A minibinder against an OmpA family protein from Xanthomonadaceae

The target was an OmpA family protein from Xanthomonadaceae, and the sequence used may represent a single domain of it. The binding site lay along one face of a helix and extended onto a neighbouring strand and the loop that follows it.

Target sequence: MQAGADSKATLYFEVGSAALPADFETALSGVYHRMQRDPALKARVSGFHDRSGDPAANAELAKQRASVVHDWLIAQGIAAERVSMDKPAETTGDGNANDARRVEVLVE

Starting minibinder, 83 residues: SEALFESIRALFFRLIGAAGVDFSEKSAEAFVAALREKLEDEGKSPAEAIRELADEFGLNPPQRKLADRFKGIVEALIDYDNQ

Every structure and binding outcome described here was computed, and none was measured.

The starting binder met the target mainly through its helix 4. Binder R69 rested against target A75, binder I73 against target D71, and binder L77 against target K63, which also formed a salt bridge with binder D81. Binder Y80 lay between the target's helix and strand, and binder Q83 reached the strand's backbone. From helix 1, binder R14 touched target V68. Each change was made on the running best and judged against it.

The first design carried Q83->V and scored below the start. In the binder's terminal loop, the glutamine had hydrogen-bonded to the backbone of target M85 and K87 and leaned on K87. With valine, the binder could not be placed reliably. A short, nonpolar side chain cannot form hydrogen bonds, so it was probably a poor partner for this stretch of exposed backbone.

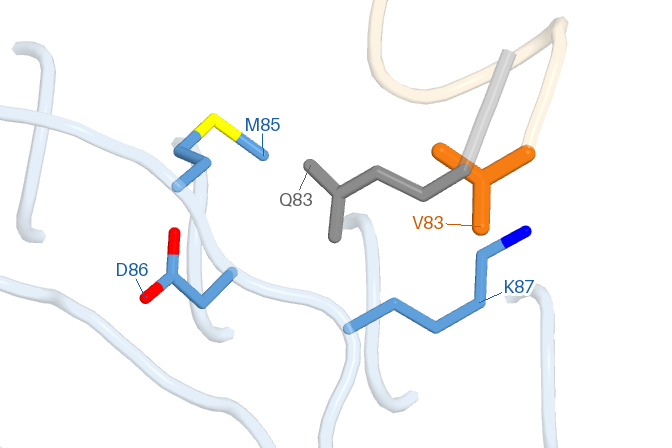
Q83->V overlaid on the earlier pose, with the old side chain in gray, the new one in orange, and target M85, D86 and K87 in blue. The close-ups each come from a single predicted structure, whose polar contacts are dashed; the text follows the consensus of the predictions, so the two can differ.

R14->T, in helix 1, was predicted to weaken binding. Arginine had reached across to target V68, whereas the threonine design gave no dependable model of the complex. The long aliphatic stem of arginine can cover a hydrophobic residue at a distance, and threonine was probably too short to do so.

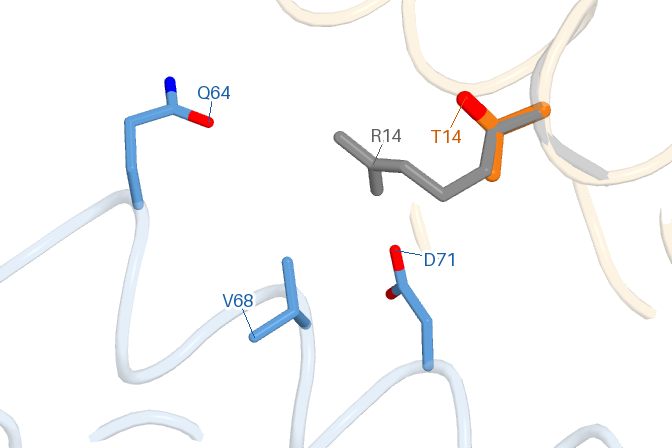
R14->T overlaid on the earlier pose, beside target Q64, V68 and D71.

With R69->F in helix 4, the design came out behind in the prediction. Arginine had lain against target A75, and no convincing arrangement emerged with phenylalanine. Although an alanine might seem to invite a hydrophobic neighbour, a rigid ring may have fitted less easily than a flexible chain with a polar tip.

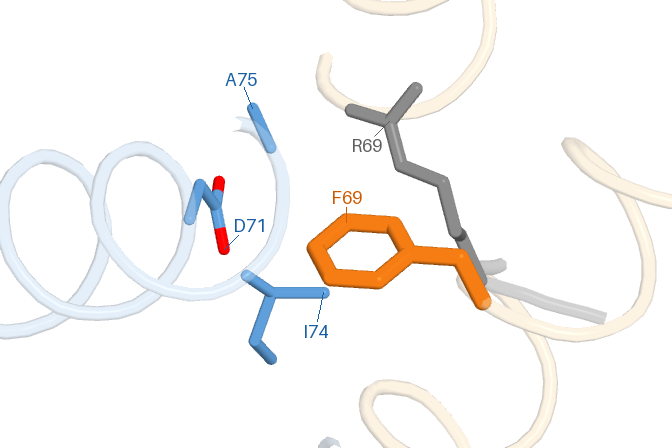
R69->F overlaid on the earlier pose, near target D71, I74 and A75.

Y80->R scored below the running best. This helix 4 tyrosine had contacted target K63, M85, D86 and K87, and the binder's placement became uncertain without it. Arginine removed the aromatic ring and would have put a positive charge near two target lysines, either of which could have hurt.

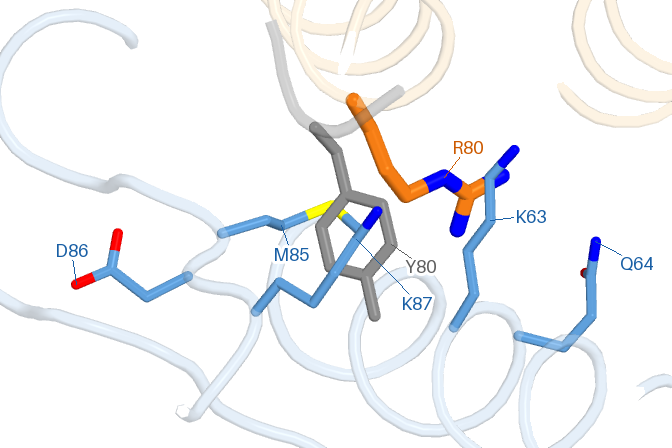
Y80->R overlaid on the earlier pose, among target K63, Q64, M85, D86 and K87.

The change A76->H was predicted to weaken binding. The alanine, on binder helix 4, had only grazed target H70, and the histidine design had no reliable docked position. A residue that makes little contact can still sit where space is tight, and the imidazole may have been too bulky.

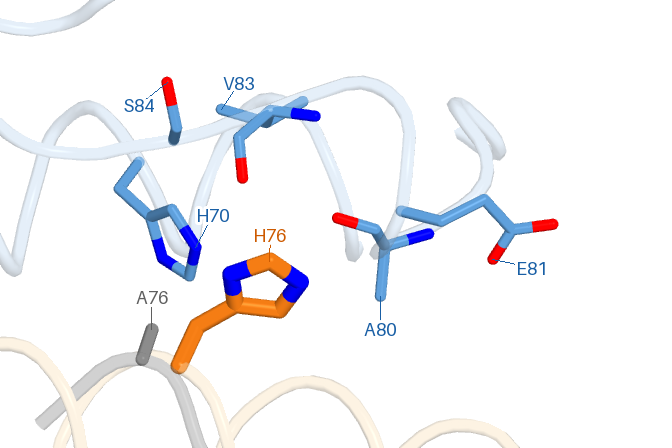
A76->H with target H70, A80, E81, V83 and S84.

D81->N, at the end of helix 4, came out behind in the prediction. Aspartate had formed the salt bridge to target K63, while asparagine left the complex poorly defined. Because the two side chains are nearly the same size and shape, the lost negative charge was the likeliest cause.

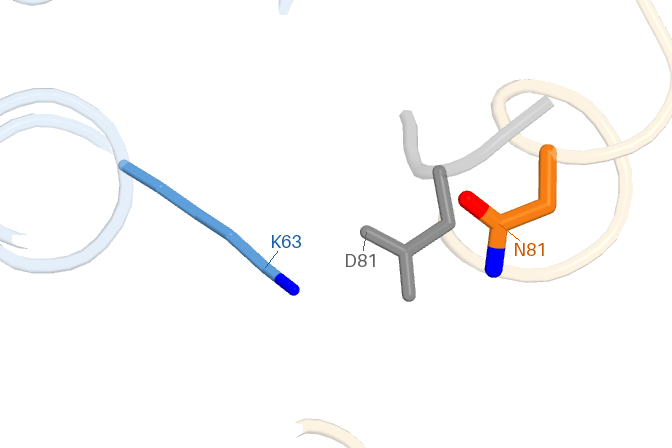
D81->N overlaid on the earlier pose, opposite target K63.

A design with Y80->Q scored below the running best, which was still the starting sequence. The tyrosine's contacts with target K63 and M85 through K87 gave way to an uncertain placement. Glutamine is neutral, so charge repulsion could not account for both changes tried here, and loss of the ring was a more plausible common cause.

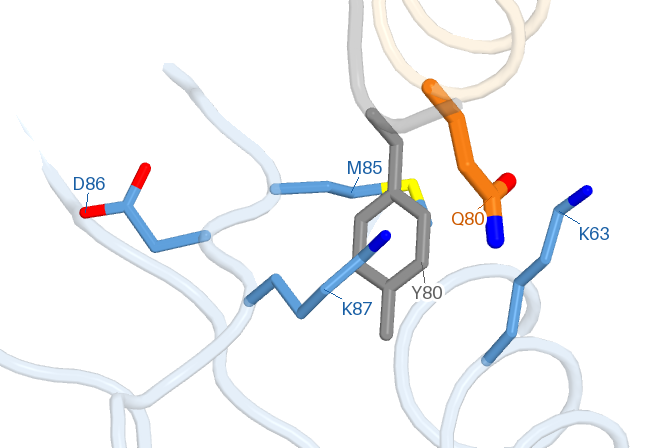
Y80->Q overlaid on the earlier pose, with target K63, M85, D86 and K87.

A18->L, in helix 1, scored far above the running best. Alanine had made no consistent contact, but leucine settled against target D71, W72 and A75, and a backbone hydrogen bond linked this position to target Q76. Binder L15 also came into contact with target A75, and binder I73 with target I74. The larger hydrophobic side chain apparently filled a gap and helped seat both binder helices. This change was carried forward.

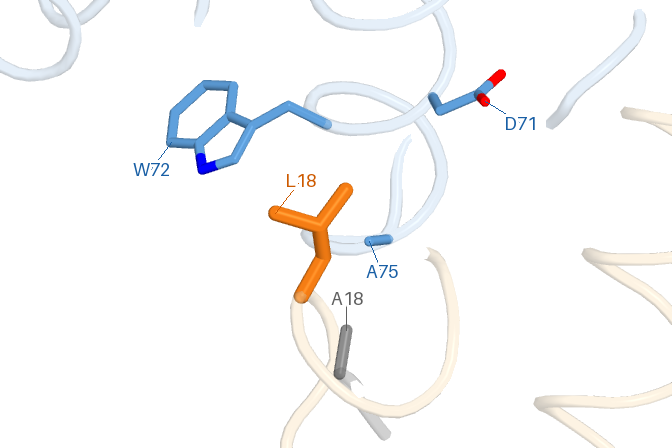
A18->L facing target D71, W72 and A75.

On that background, Q83->H came out far behind in the prediction. Glutamine had still been hydrogen-bonding to the backbone of target M85 and K87, and histidine yielded no trustworthy complex. Taken with the valine result, this suggested that polarity alone was insufficient and that the reach and geometry of the amide mattered.

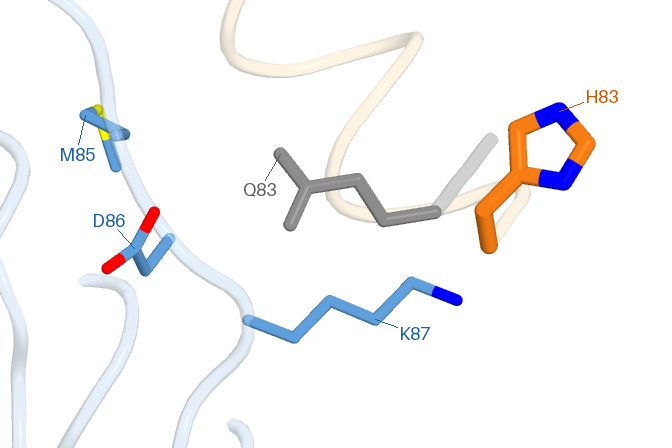
Q83->H alongside target M85, D86 and K87.

L77->P was predicted to weaken binding greatly. Leucine had rested on target K63, but the proline design found no clear position on the target. Proline lacks the backbone amide hydrogen that a helix needs, so it probably distorted helix 4 just ahead of binder Y80 and D81.

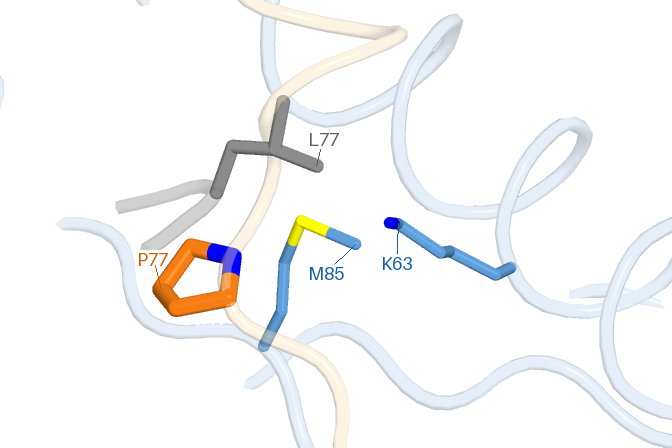
L77->P near target K63 and M85.

With A19->M in helix 1, the design came out ahead in the prediction. Alanine had only brushed target A75, whereas methionine packed against it, and binder R14 gained a contact with target D71. A longer, flexible nonpolar chain plausibly extended the hydrophobic patch beside binder L18. The running best now carried both L18 and M19.

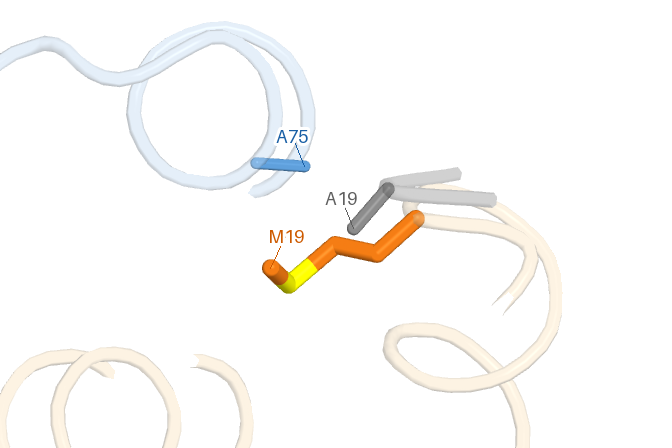
A19->M next to target A75.

Y80->W scored far below the running best. Tyrosine had fitted against target K63, M85, D86 and K87, with a backbone hydrogen bond to K87, and the tryptophan design could not be docked with any certainty. Being aromatic was evidently not enough. The indole may have been too large, or the tyrosine hydroxyl may have contributed.

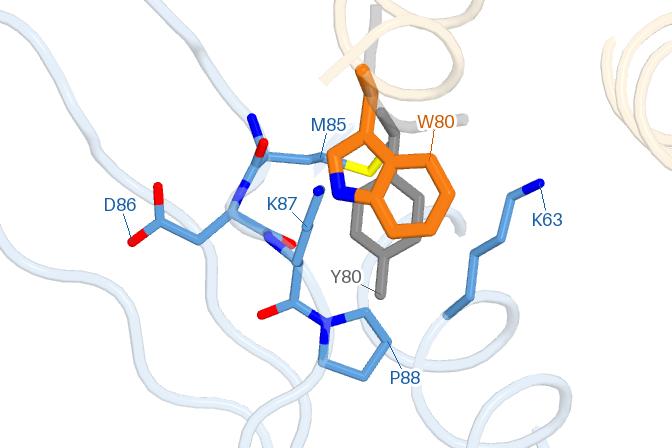
Y80->W among target K63, M85, D86, K87 and P88.

The reversal L18->A was predicted to weaken binding sharply. Where leucine had covered target D71, W72 and A75, alanine scarcely reached A75. Binder R14 also lost its contact with target D71, and binder L77 with target K63. Binder M19 was still present, so it apparently could not stand in for the leucine.

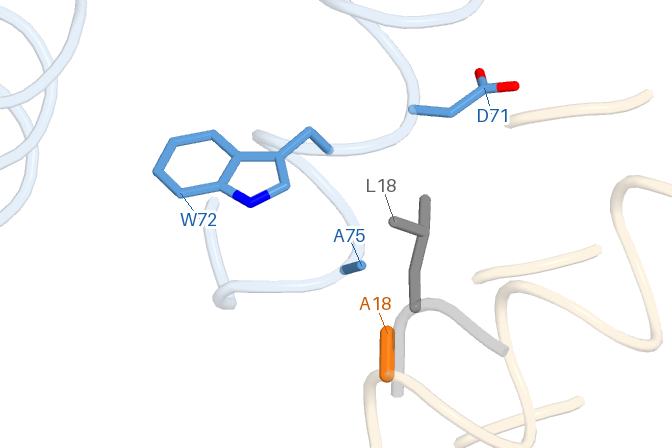
L18->A opposite target D71, W72 and A75.

L18->I came out far behind in the prediction. Isoleucine kept the contact with target A75 but not those with D71 and W72, and binder R14 and L77 lost the same contacts as with alanine. Since leucine and isoleucine are isomers, this pointed to shape. Leucine branches farther from the backbone, which probably put its bulk within reach of the target tryptophan.

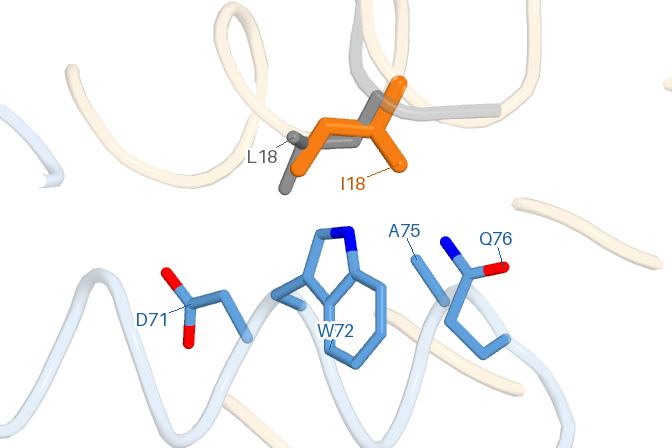
L18->I with target D71, W72, A75 and Q76.

The helix 1 change L11->S was predicted to strengthen binding greatly. Leucine had made only glancing contact with target D71, while serine hydrogen-bonded to it. Binder I73 gained a contact with target H70, and binder L77 shifted from target K63 to M85. A small hydroxyl suits a carboxylate better than a bulky hydrocarbon does, and the reduced size may also have let the binder settle differently. S11 joined L18 and M19 in the running best.

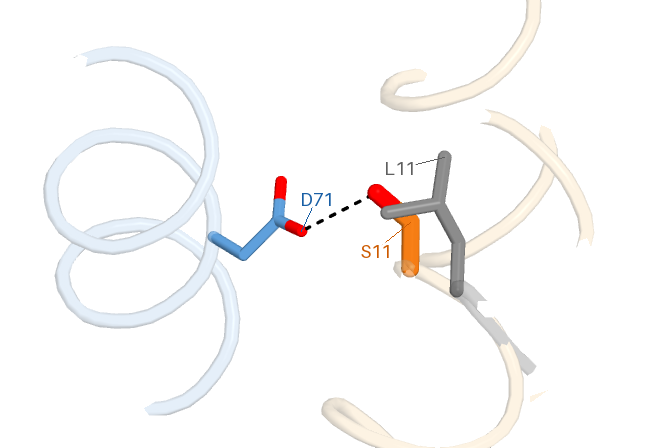
L11->S facing target D71.

P61->E scored about level with the running best. Neither proline nor glutamate made a lasting contact with the target from this early part of helix 4, consistent with a position outside the interface. The change was not kept.

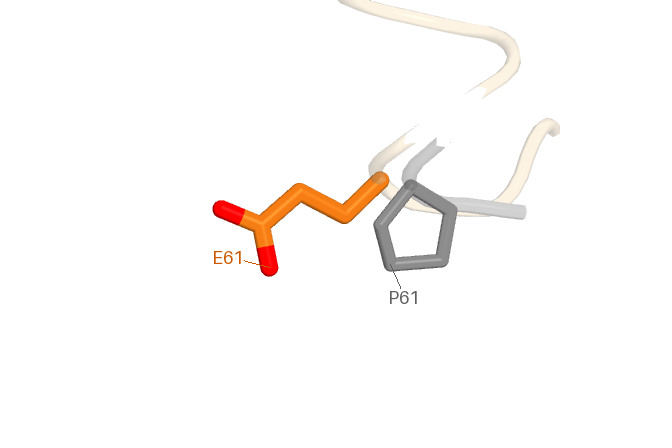
P61->E, with no target residue close enough to be drawn.

A3->G left the prediction essentially unchanged. Near the start of helix 1, alanine had skimmed target E60, and glycine was similarly marginal against target K63. Neither contact seemed to contribute much, and the alanine stayed.

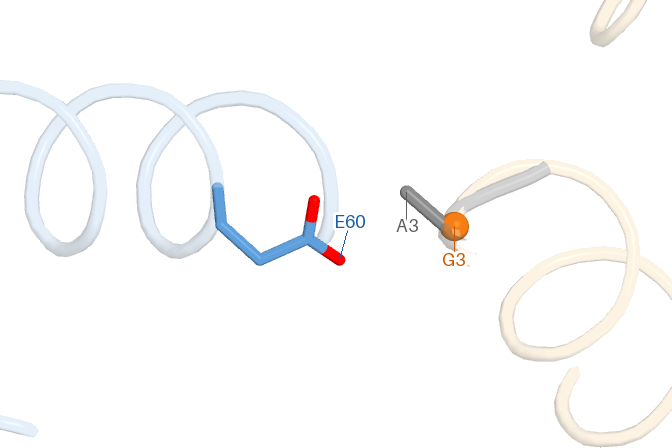
A3->G near target E60.

The design with L15->M came out about even with the running best in the prediction. From helix 1, leucine had touched target A75, and methionine spread across D71, I74 and A75. The contacts did not explain why this wider coverage brought no gain. Leucine was retained.

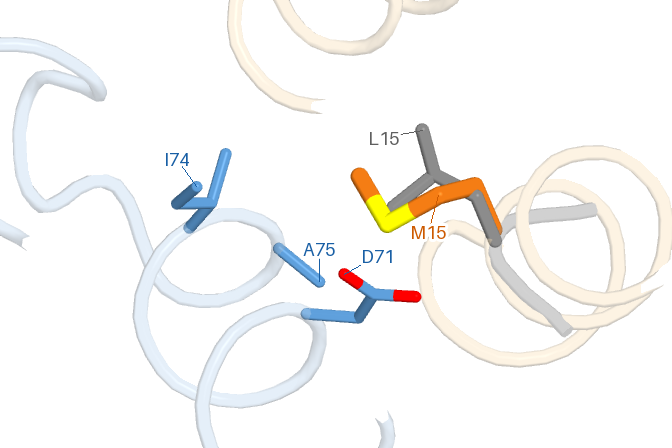
L15->M beside target D71, I74 and A75.

Y80->N scored far below the running best. Tyrosine had spanned target K63, M85, D86 and K87, but asparagine hardly reached M85. Its neighbours suffered too: binder L77 left target M85, binder D81 lost its salt bridge to target K63, and binder Q83 lost its hydrogen bond to the target M85 backbone. The tyrosine therefore seemed to hold this whole end of the binder in place.

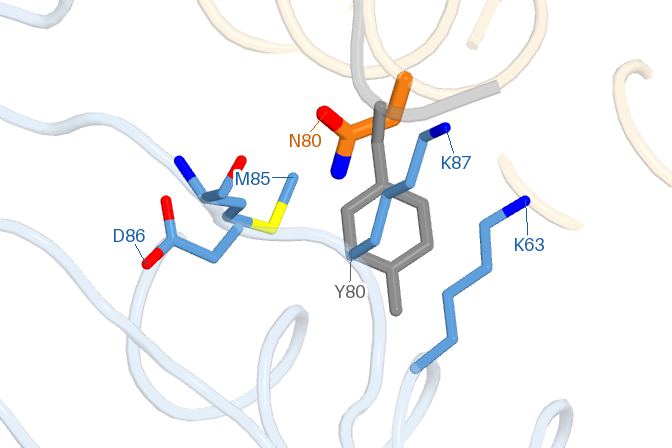
Y80->N with target K63, M85, D86 and K87.

The best design overall combined L11->S, A18->L and A19->M. It scored far above the start, and its interface was predicted with confidence.

Final sequence: SEALFESIRASFFRLIGLMGVDFSEKSAEAFVAALREKLEDEGKSPAEAIRELADEFGLNPPQRKLADRFKGIVEALIDYDNQ

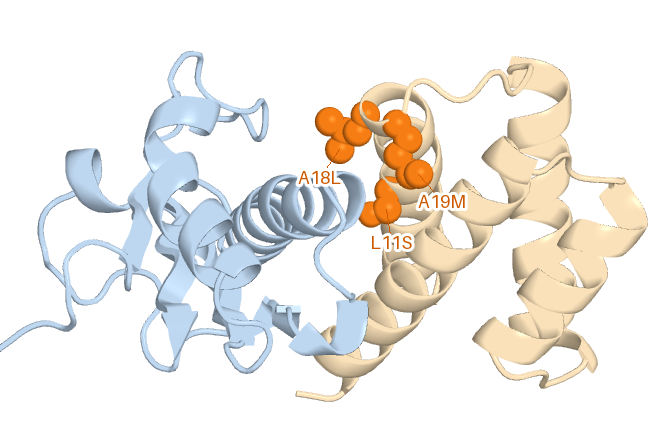
The whole final complex, with the target in pale blue, the binder in pale orange, and the side chains that differ from the start as orange spheres.

Along the target helix, the predictions favored a binder whose helix 1 offered polar groups first and hydrophobic ones farther on. In the final model, binder S7 hydrogen-bonded to target Q64 and binder S11 to target D71, while binder R14 lay over target V68 and formed a salt bridge with target D71. Beyond these, binder L15, L18 and M19 gathered around target A75, with L18 also reaching target W72. The preferred side chains were a small hydrogen-bond donor at binder position 11, a long arginine at 14, leucine specifically at 18, and methionine over alanine at 19. Position 15 accepted either leucine or methionine.

On helix 4 and the tail, the predictions favored the original residues wherever alternatives were tried. Binder R69 hydrogen-bonded to the backbone of target I74 and A75, binder I73 covered target H70, D71 and I74, and binder L77 met target M85. This end did best with tyrosine at binder position 80 bridging the target's helix and strand, a negative charge at 81 for target K63, and glutamine at 83 for the backbone of target M85 and K87. The binder changes to avoid, by these predictions, were alanine or isoleucine at 18, threonine at 14, a ring at 69 or 76, proline at 77, loss of the charge at 81, and every replacement tried for Y80 or Q83.